Changing a minibinder against a Fis family transcriptional regulator

The target was a Fis family transcriptional regulator from Caballeronia pedi.

Target sequence: MTNSTRSVILQTPSAAGLLQFLAERYDMAHASDSELQFLADCLCVAVDAASSLSTVTSAVGCLIAGDRSAEHKHARSGALQEADQSILLHRIANEIELIGQIVATASDAECTLRKRLIDRLKAERFCRIHSDEYSSQEERHG

Starting binder sequence: MSLKEEAAELAKQAGLDKKKVEKIVKEYEDEDEISFFFAIFQLLIEQFVAENSGESSFFSLFFN

Predicted starting complex, target first:
Amino acid sequence: MTNSTRSVILQTPSAAGLLQFLAERYDMAHASDSELQFLADCLCVAVDAASSLSTVTSAVGCLIAGDRSAEHKHARSGALQEADQSILLHRIANEIELIGQIVATASDAECTLRKRLIDRLKAERFCRIHSDEYSSQEERHG
Amino acid sequence: MSLKEEAAELAKQAGLDKKKVEKIVKEYEDEDEISFFFAIFQLLIEQFVAENSGESSFFSLFFN
Repeated sequence: MTNSTRSVILQTPSAAGLLQFLAERYDMAHASDSELQFLADCLCVAVDAASSLSTVTSAVGCLIAGDRSAEHKHARSGALQEADQSILLHRIANEIELIGQIVATASDAECTLRKRLIDRLKAERFCRIHSDEYSSQEERHG
Repeated sequence: MSLKEEAAELAKQAGLDKKKVEKIVKEYEDEDEISFFFAIFQLLIEQFVAENSGESSFFSLFFN
């Protein structure tokens, strides 16, 4: 009912939870090559998000360090009070969790697609080799 | 509750645009679950990219 309770429950697990729900139920074995490629390409999204998160986290760290150095407590920037630090850290953790889930999904899609394409090539070569072997064998006997 | 309905509800709770989620529900009503889940996944990524490139929600909380 309270905003803080809603915030923790609705935002902390929901985005990563949605992705996990989808990834657990998404049948990659039957996904199209283009769908798998899209999912695999999401690795770039995760890399960009991690870079952005690093920048923001570093900036906040600088503001906290500046506040600790202030000679007078009332001269602090006020950017992060103790209660806000807890909320910020939880949001950073949620972002990291989501980034990790995107990486896992992209990795699974890449591995699935790569194995699928390799298996298609192996099957194609196997059929040609066996067809040629039978023809050669018949020629030797005949 | 069907897996499509559960995914749509989770999507709305996760902060995906309710209008876009409902559009996907209607558009994929007769489609299989795999296609539906992929559409929801695309929306999630689209919104995540928009939020990160716009610097909107994360920076807005602490600098605006």

Every structure here, and every gain, loss or tie in binding, was computed rather than measured.

Round 1 tried L61I in the binder's helix 4, and the variant was predicted to rank alongside the starting design, which stayed the baseline. Leucine had only grazed target R91, and isoleucine found no lasting partner, although binder I34 gained a contact with target H30. Position 61 appeared to contribute little with either side chain.

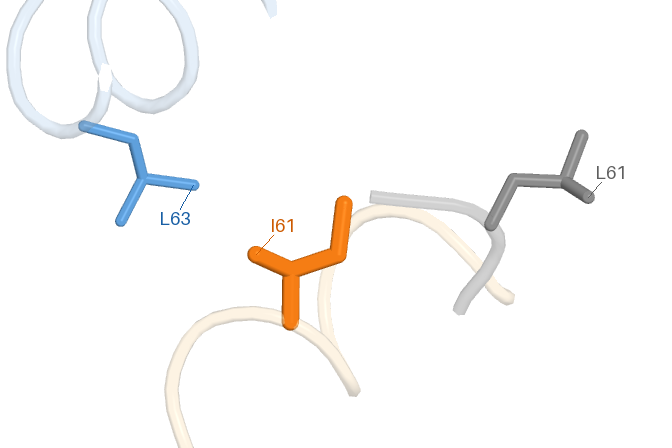
L61I near target L63, with the old binder laid onto the new pose, the old side chain gray, the new one orange and the target blue. Only one of the repeated predictions is pictured each time, with dashes for its possible hydrogen bonds; the discussion ignores those that don't recur across predictions.

Round 2 combined L10M/F59K, giving a predicted hit comparable to the baseline, so neither change was kept. In helix 1, methionine held leucine's contact with target F21 and added L18. In helix 4, lysine gave up phenylalanine's contact with target V56. Elsewhere, binder N52 gained a hydrogen bond to target E95, and binder A14 lost target L18. These gains and losses may have offset one another.

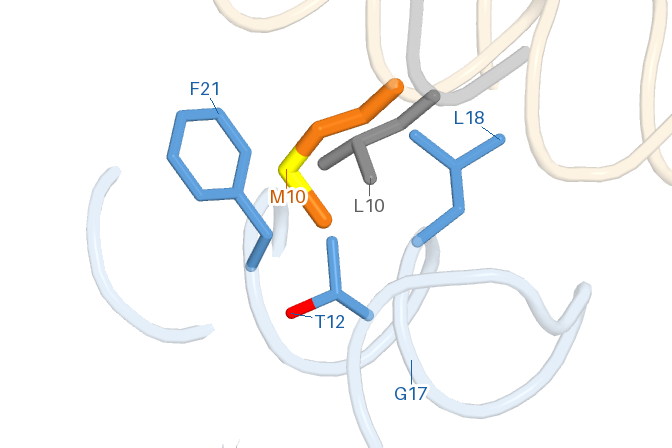
L10M with target T12, G17, L18 and F21.

In round 3, with I34L/F48V in helix 3, predicted affinity improved, and the pair entered the baseline. Leucine 34 kept target Y26 and D27 and also reached H30. Phenylalanine 48 had spanned target V45, A49, E95, L98 and I102, whereas valine met only V45. A turn along the helix, binder N52 gained a hydrogen bond to the backbone of target V45 and a contact with D48. These additions may have helped, but neither change could be credited alone.

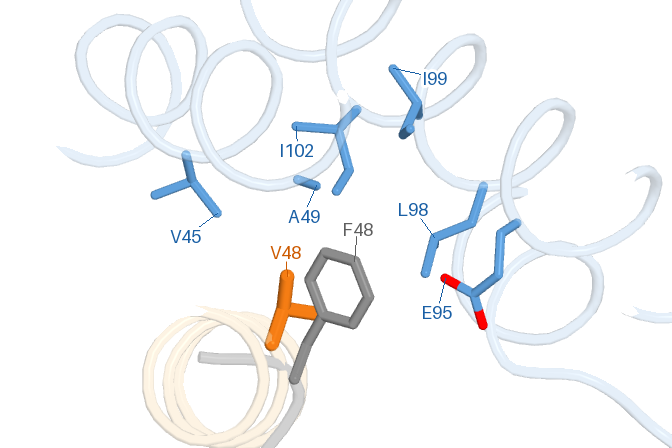
F48V with target V45, A49, E95, L98 and I102.

The L3K/F62Y variant of round 4 seemed, in the model, to bind about as strongly as the baseline, and was set aside. In helix 1, leucine had rested against target R25, while lysine only brushed F21 and R25. In helix 4, tyrosine traded phenylalanine's hydrophobic contacts with target V56 and L88 for faint ones with A79 and R91. Binder V48 picked up target I102. Neither original side chain looked essential.

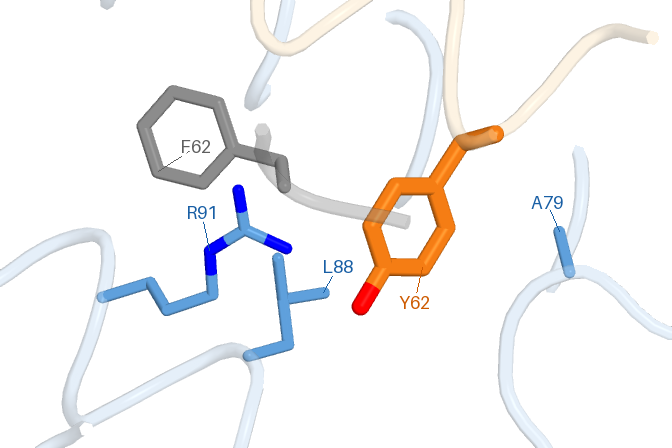
F62Y with target A79, L88 and R91, the old binder laid onto the new pose.

Round 5 tested I45Y/L61F, computed to be an equally effective binder, so the baseline stood. In helix 3, tyrosine kept isoleucine's contacts with target F38, C42 and I102 but exchanged V45 for L19. Phenylalanine 61 made no stable contact where leucine had skimmed target R91. Binder F41 gained target T105, and binder N52 lost target D48. The hydrophobic patch around position 45 apparently had room for a ring without clearly rewarding it.

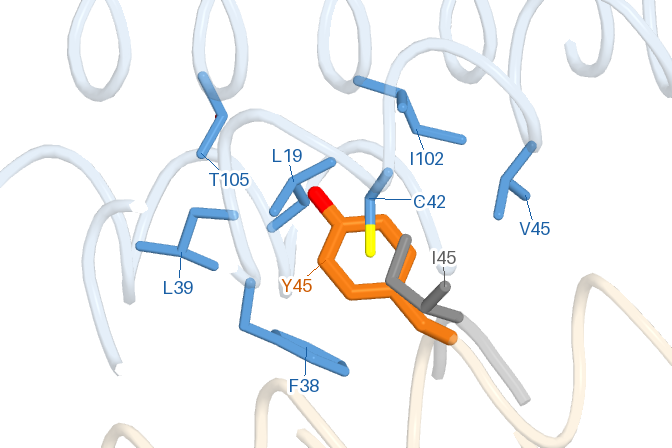
I45Y with target L19, F38, C42, V45 and I102.

With F59L/F63M in round 6, the binder was expected to rank level with the baseline, which was retained. Phenylalanine 59 had touched target V56 and A59, and the smaller leucine kept only V56. Position 63 swapped a glancing contact with target L63 for one with A59. This end of helix 4 seemed not to depend on these aromatic rings.

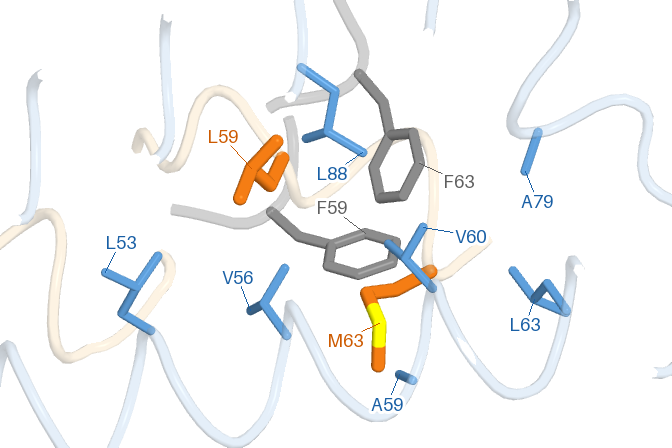
F59L/F63M with target residues including V56, A59 and L63.

Round 7 introduced L3V/F38N, a comparable hit by prediction, and it was not carried forward. Position 3 moved from target R25 to F21. In helix 3, binder F38 had lain against target Y26, E35, F38 and L39; asparagine kept only Y26 and E35 but hydrogen bonded to both. Binder L34 also traded target D27 for A31. The new polar bonds plausibly made up for the lost hydrophobic contact.

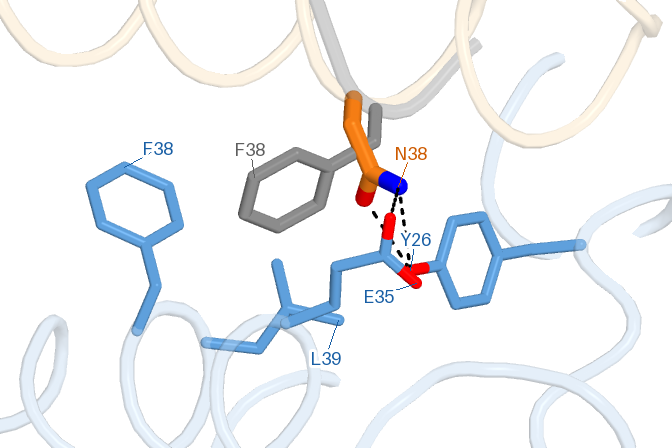
Binder change F38N with target Y26, E35, F38 and L39.

For F41M in round 8, computed affinity improved, and methionine joined the baseline. At this position in the middle of helix 3, both side chains touched target L19, L22, Y26 and L39, so the contacts alone did not explain the gain. A flexible methionine may have fitted among the leucines more comfortably than a rigid ring. Because it came alone, this change could take the credit.

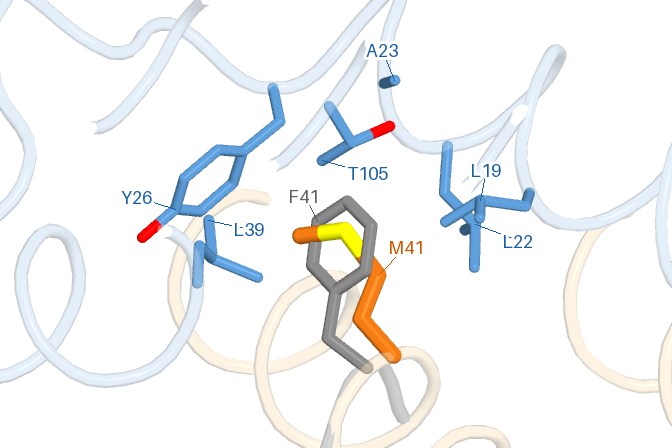
F41M with target L19, L22, Y26 and L39.

The A14K/I40L variant of round 9 was predicted to bind far less strongly than the baseline and was dropped. In helix 1, alanine had sat against target S14 and L18, while lysine met P13 and S14. In helix 3, leucine 40 kept target L22 but lost L18. The binder shifted on the target, separating its E6 from target F21 and its F62 from target V56 and L88. A long, charged side chain may not have fitted the alanine's space, though either change could have contributed.

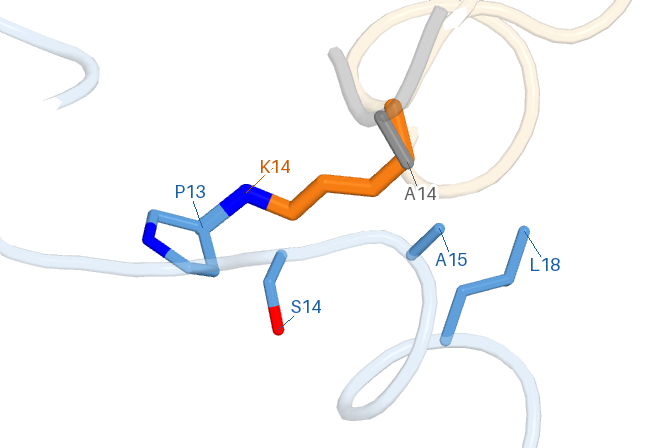
A14K with target P13, S14, A15 and L18.

Round 10 made L34I/V48Y, modelled as an equally effective binder, and the baseline held. Isoleucine 34 kept target Y26 and D27 but lost H30. Tyrosine 48 extended valine's reach from target V45 and I102 to A49, L98 and E95, hydrogen bonding to the last. Binder F37 gained target Y26, but binder A7 lost target F21, binder I45 lost target V45, and binder N52 lost its backbone hydrogen bond. The larger side chain's gains seemed to come at its neighbours' expense.

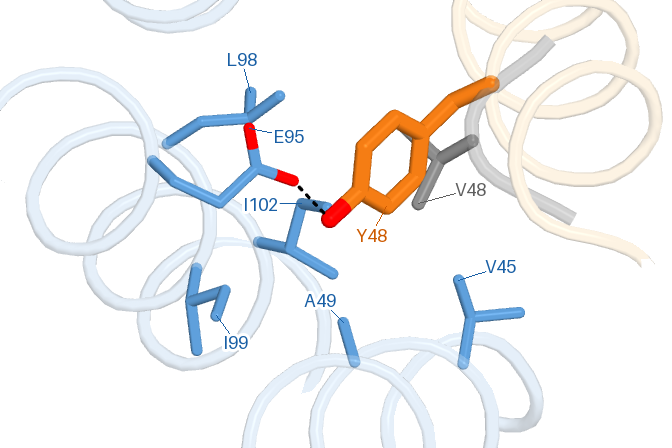
V48Y with target V45, A49, E95, L98 and I102.

With L10Y/L34N in round 11, the binder was predicted to rank above the baseline and replaced it. Leucine 10 had touched only target F21; tyrosine also reached I9, P13, G17 and L18 and hydrogen bonded to the backbone of G17 and L18. Asparagine 34 lost target H30, kept Y26 and D27, and hydrogen bonded to the D27 backbone. Binder F37 gained target Y26, while binder A7 and I40 lost target F21 and L18, respectively. Both changes offered a polar group to accessible backbone, a plausible source of the gain, though their shares were not separated.

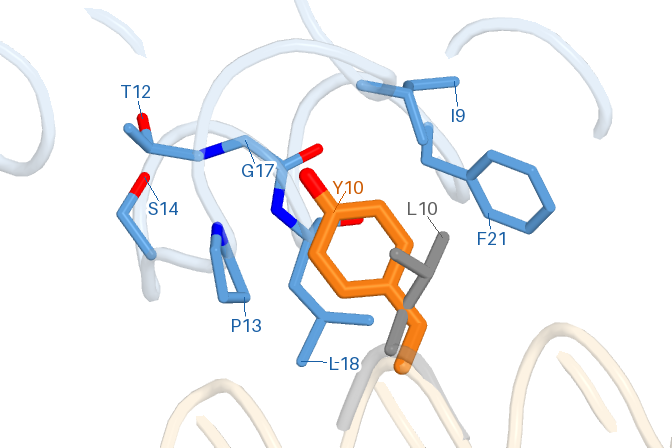
L10Y with target I9, P13, G17, L18 and F21.

Round 12 restored the original phenylalanine through V48F, a predicted hit on a par with the baseline, so valine stayed. The ring again reached beyond target V45 to A49, E95, L98 and I102. In exchange, binder I45 lost target V45, and binder N52 lost both its backbone hydrogen bond and its contact with target D48. This tie suggested that valine alone might not account for the gain in round 3, although the surrounding design had since changed.

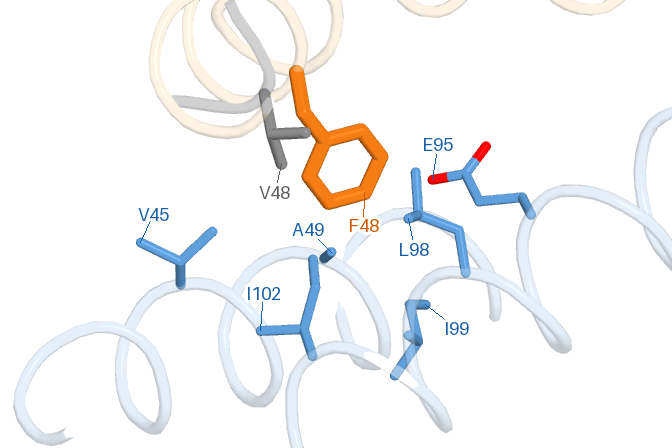
V48F with target V45, A49, E95, L98 and I102.

For I40W/N52W in round 13, predicted affinity was severely compromised, and both helix 3 changes were discarded. Tryptophan 40 touched only target L22, as isoleucine had. Tryptophan 52 kept target A49 and met E95, but lost D48 and the hydrogen bond to the V45 backbone. Binder M41 traded target L39 for A23, binder V48 traded target V45 for L98, and binder A7 regained target F21. Since that hydrogen bond had been lost before without a net penalty, crowding by one or both bulky rings was the likelier cause.

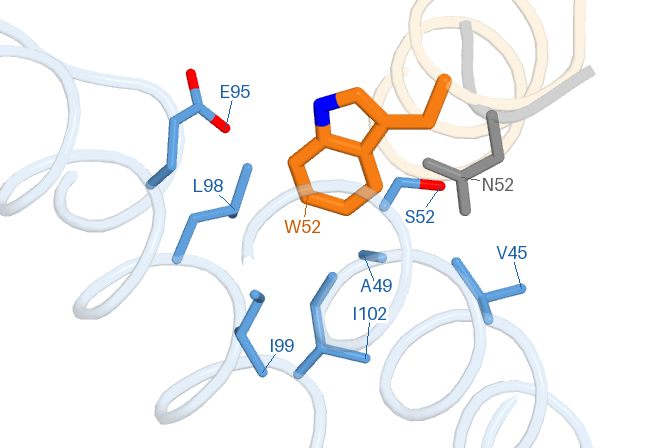
N52W with target V45, A49, S52, E95 and L98.

Round 14 tried A11G/V49N, which appeared in the model to bind about as strongly as the baseline and was not adopted. In helix 1, removing alanine's methyl group left only a faint contact with target L18, and binder L44 lost that residue too. In helix 3, asparagine touched target V45 as valine had. Both positions seemed tolerant, even though glycine and asparagine generally suit helices poorly.

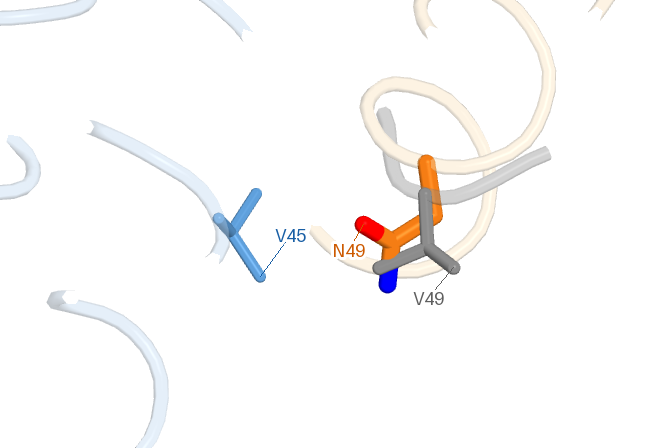
V49N with target V45.

Round 15 paired A14S/I40L, predicted to be just as effective a binder, leaving the baseline in place. Serine kept alanine's contacts with target S14 and L18 and added a hydrogen bond to the backbone of target S14. Leucine 40, like isoleucine, rested on target L22. Because I40L was tolerated here, lysine became the likelier cause of the loss in round 9, albeit on a different baseline.

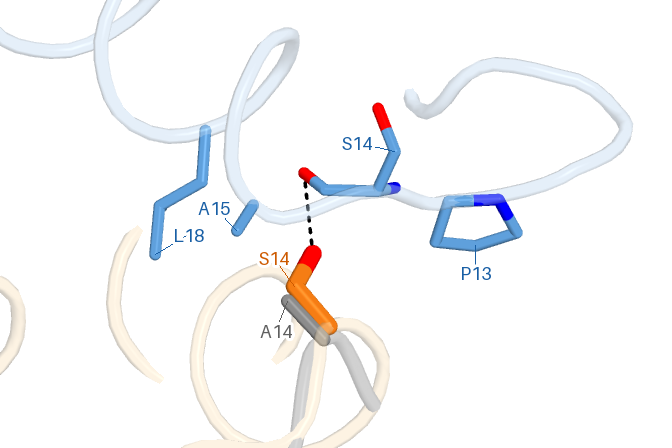
A14S with target P13, S14, A15 and L18.

With A14I/L44R in round 16, the binder was predicted to rank far below the baseline, and the pair was rejected. Isoleucine added target P13 to alanine's partners. In helix 3, arginine kept leucine's contacts with target A15, L18 and L19, bringing a charge to a nonpolar patch. Binder A7, I40 and F59 gained contacts, but binder E6 lost target F21, binder A11 lost target L18, and binder Y10 lost its hydrogen bond to target G17. Crowding at position 14, the charge at 44, or both may have been responsible.

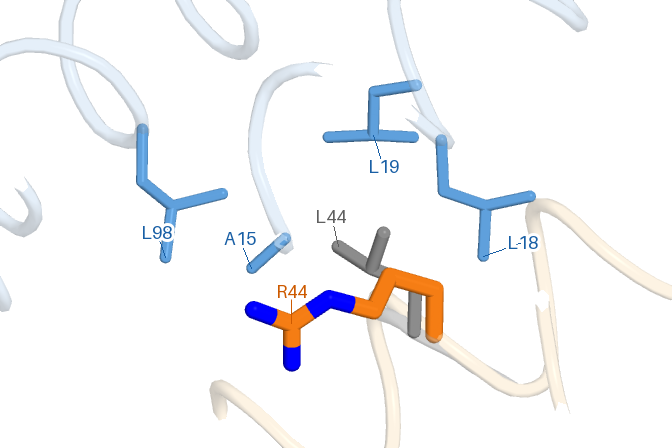
L44R with target A15, L18, L19 and L98.

The best design overall came from round 11. It differed from the start by L10Y/I34N/F41M/F48V and was predicted to bind far better, with a confidently modelled interface.

Final binder sequence: MSLKEEAAEYAKQAGLDKKKVEKIVKEYEDEDENSFFFAIMQLLIEQVVAENSGESSFFSLFFN

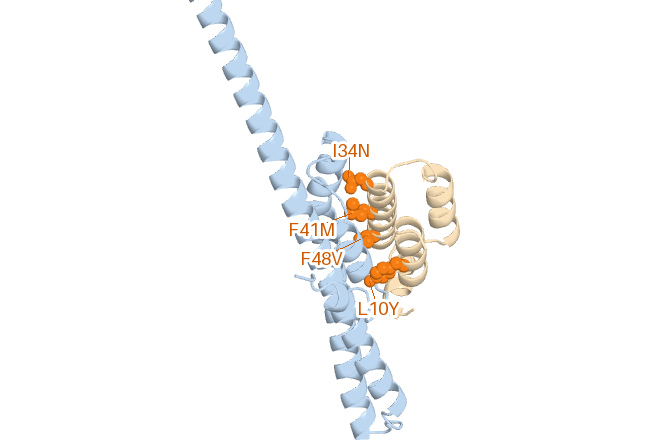
The whole final complex, with the target pale blue, the binder pale orange and the side chains that differ from the start as orange spheres.

The predictions favored a binder that laid a largely hydrophobic helix 3 across the target. Binder F37, M41, L44 and I45 covered the surface around target L19, L22, Y26, F38 and L39, and methionine in place of phenylalanine at 41 was the only gain traced to a single change. Around this core, they favored side chains able to hydrogen bond to target backbone: binder Y10 at target G17 and L18, together with binder N34 at target D27. Binder N52 made a similar bond to target V45, though an aromatic residue at 48 could apparently compensate for its loss.

Binder position 14 suited a small residue, alanine or serine, while positions 38, 45, 48 and 49 and helix 4 accepted the alternatives tried. The changes to avoid, each seen only as part of a pair, were lysine or isoleucine at 14, tryptophan at 40 and 52, and arginine at 44, against the target's leucines.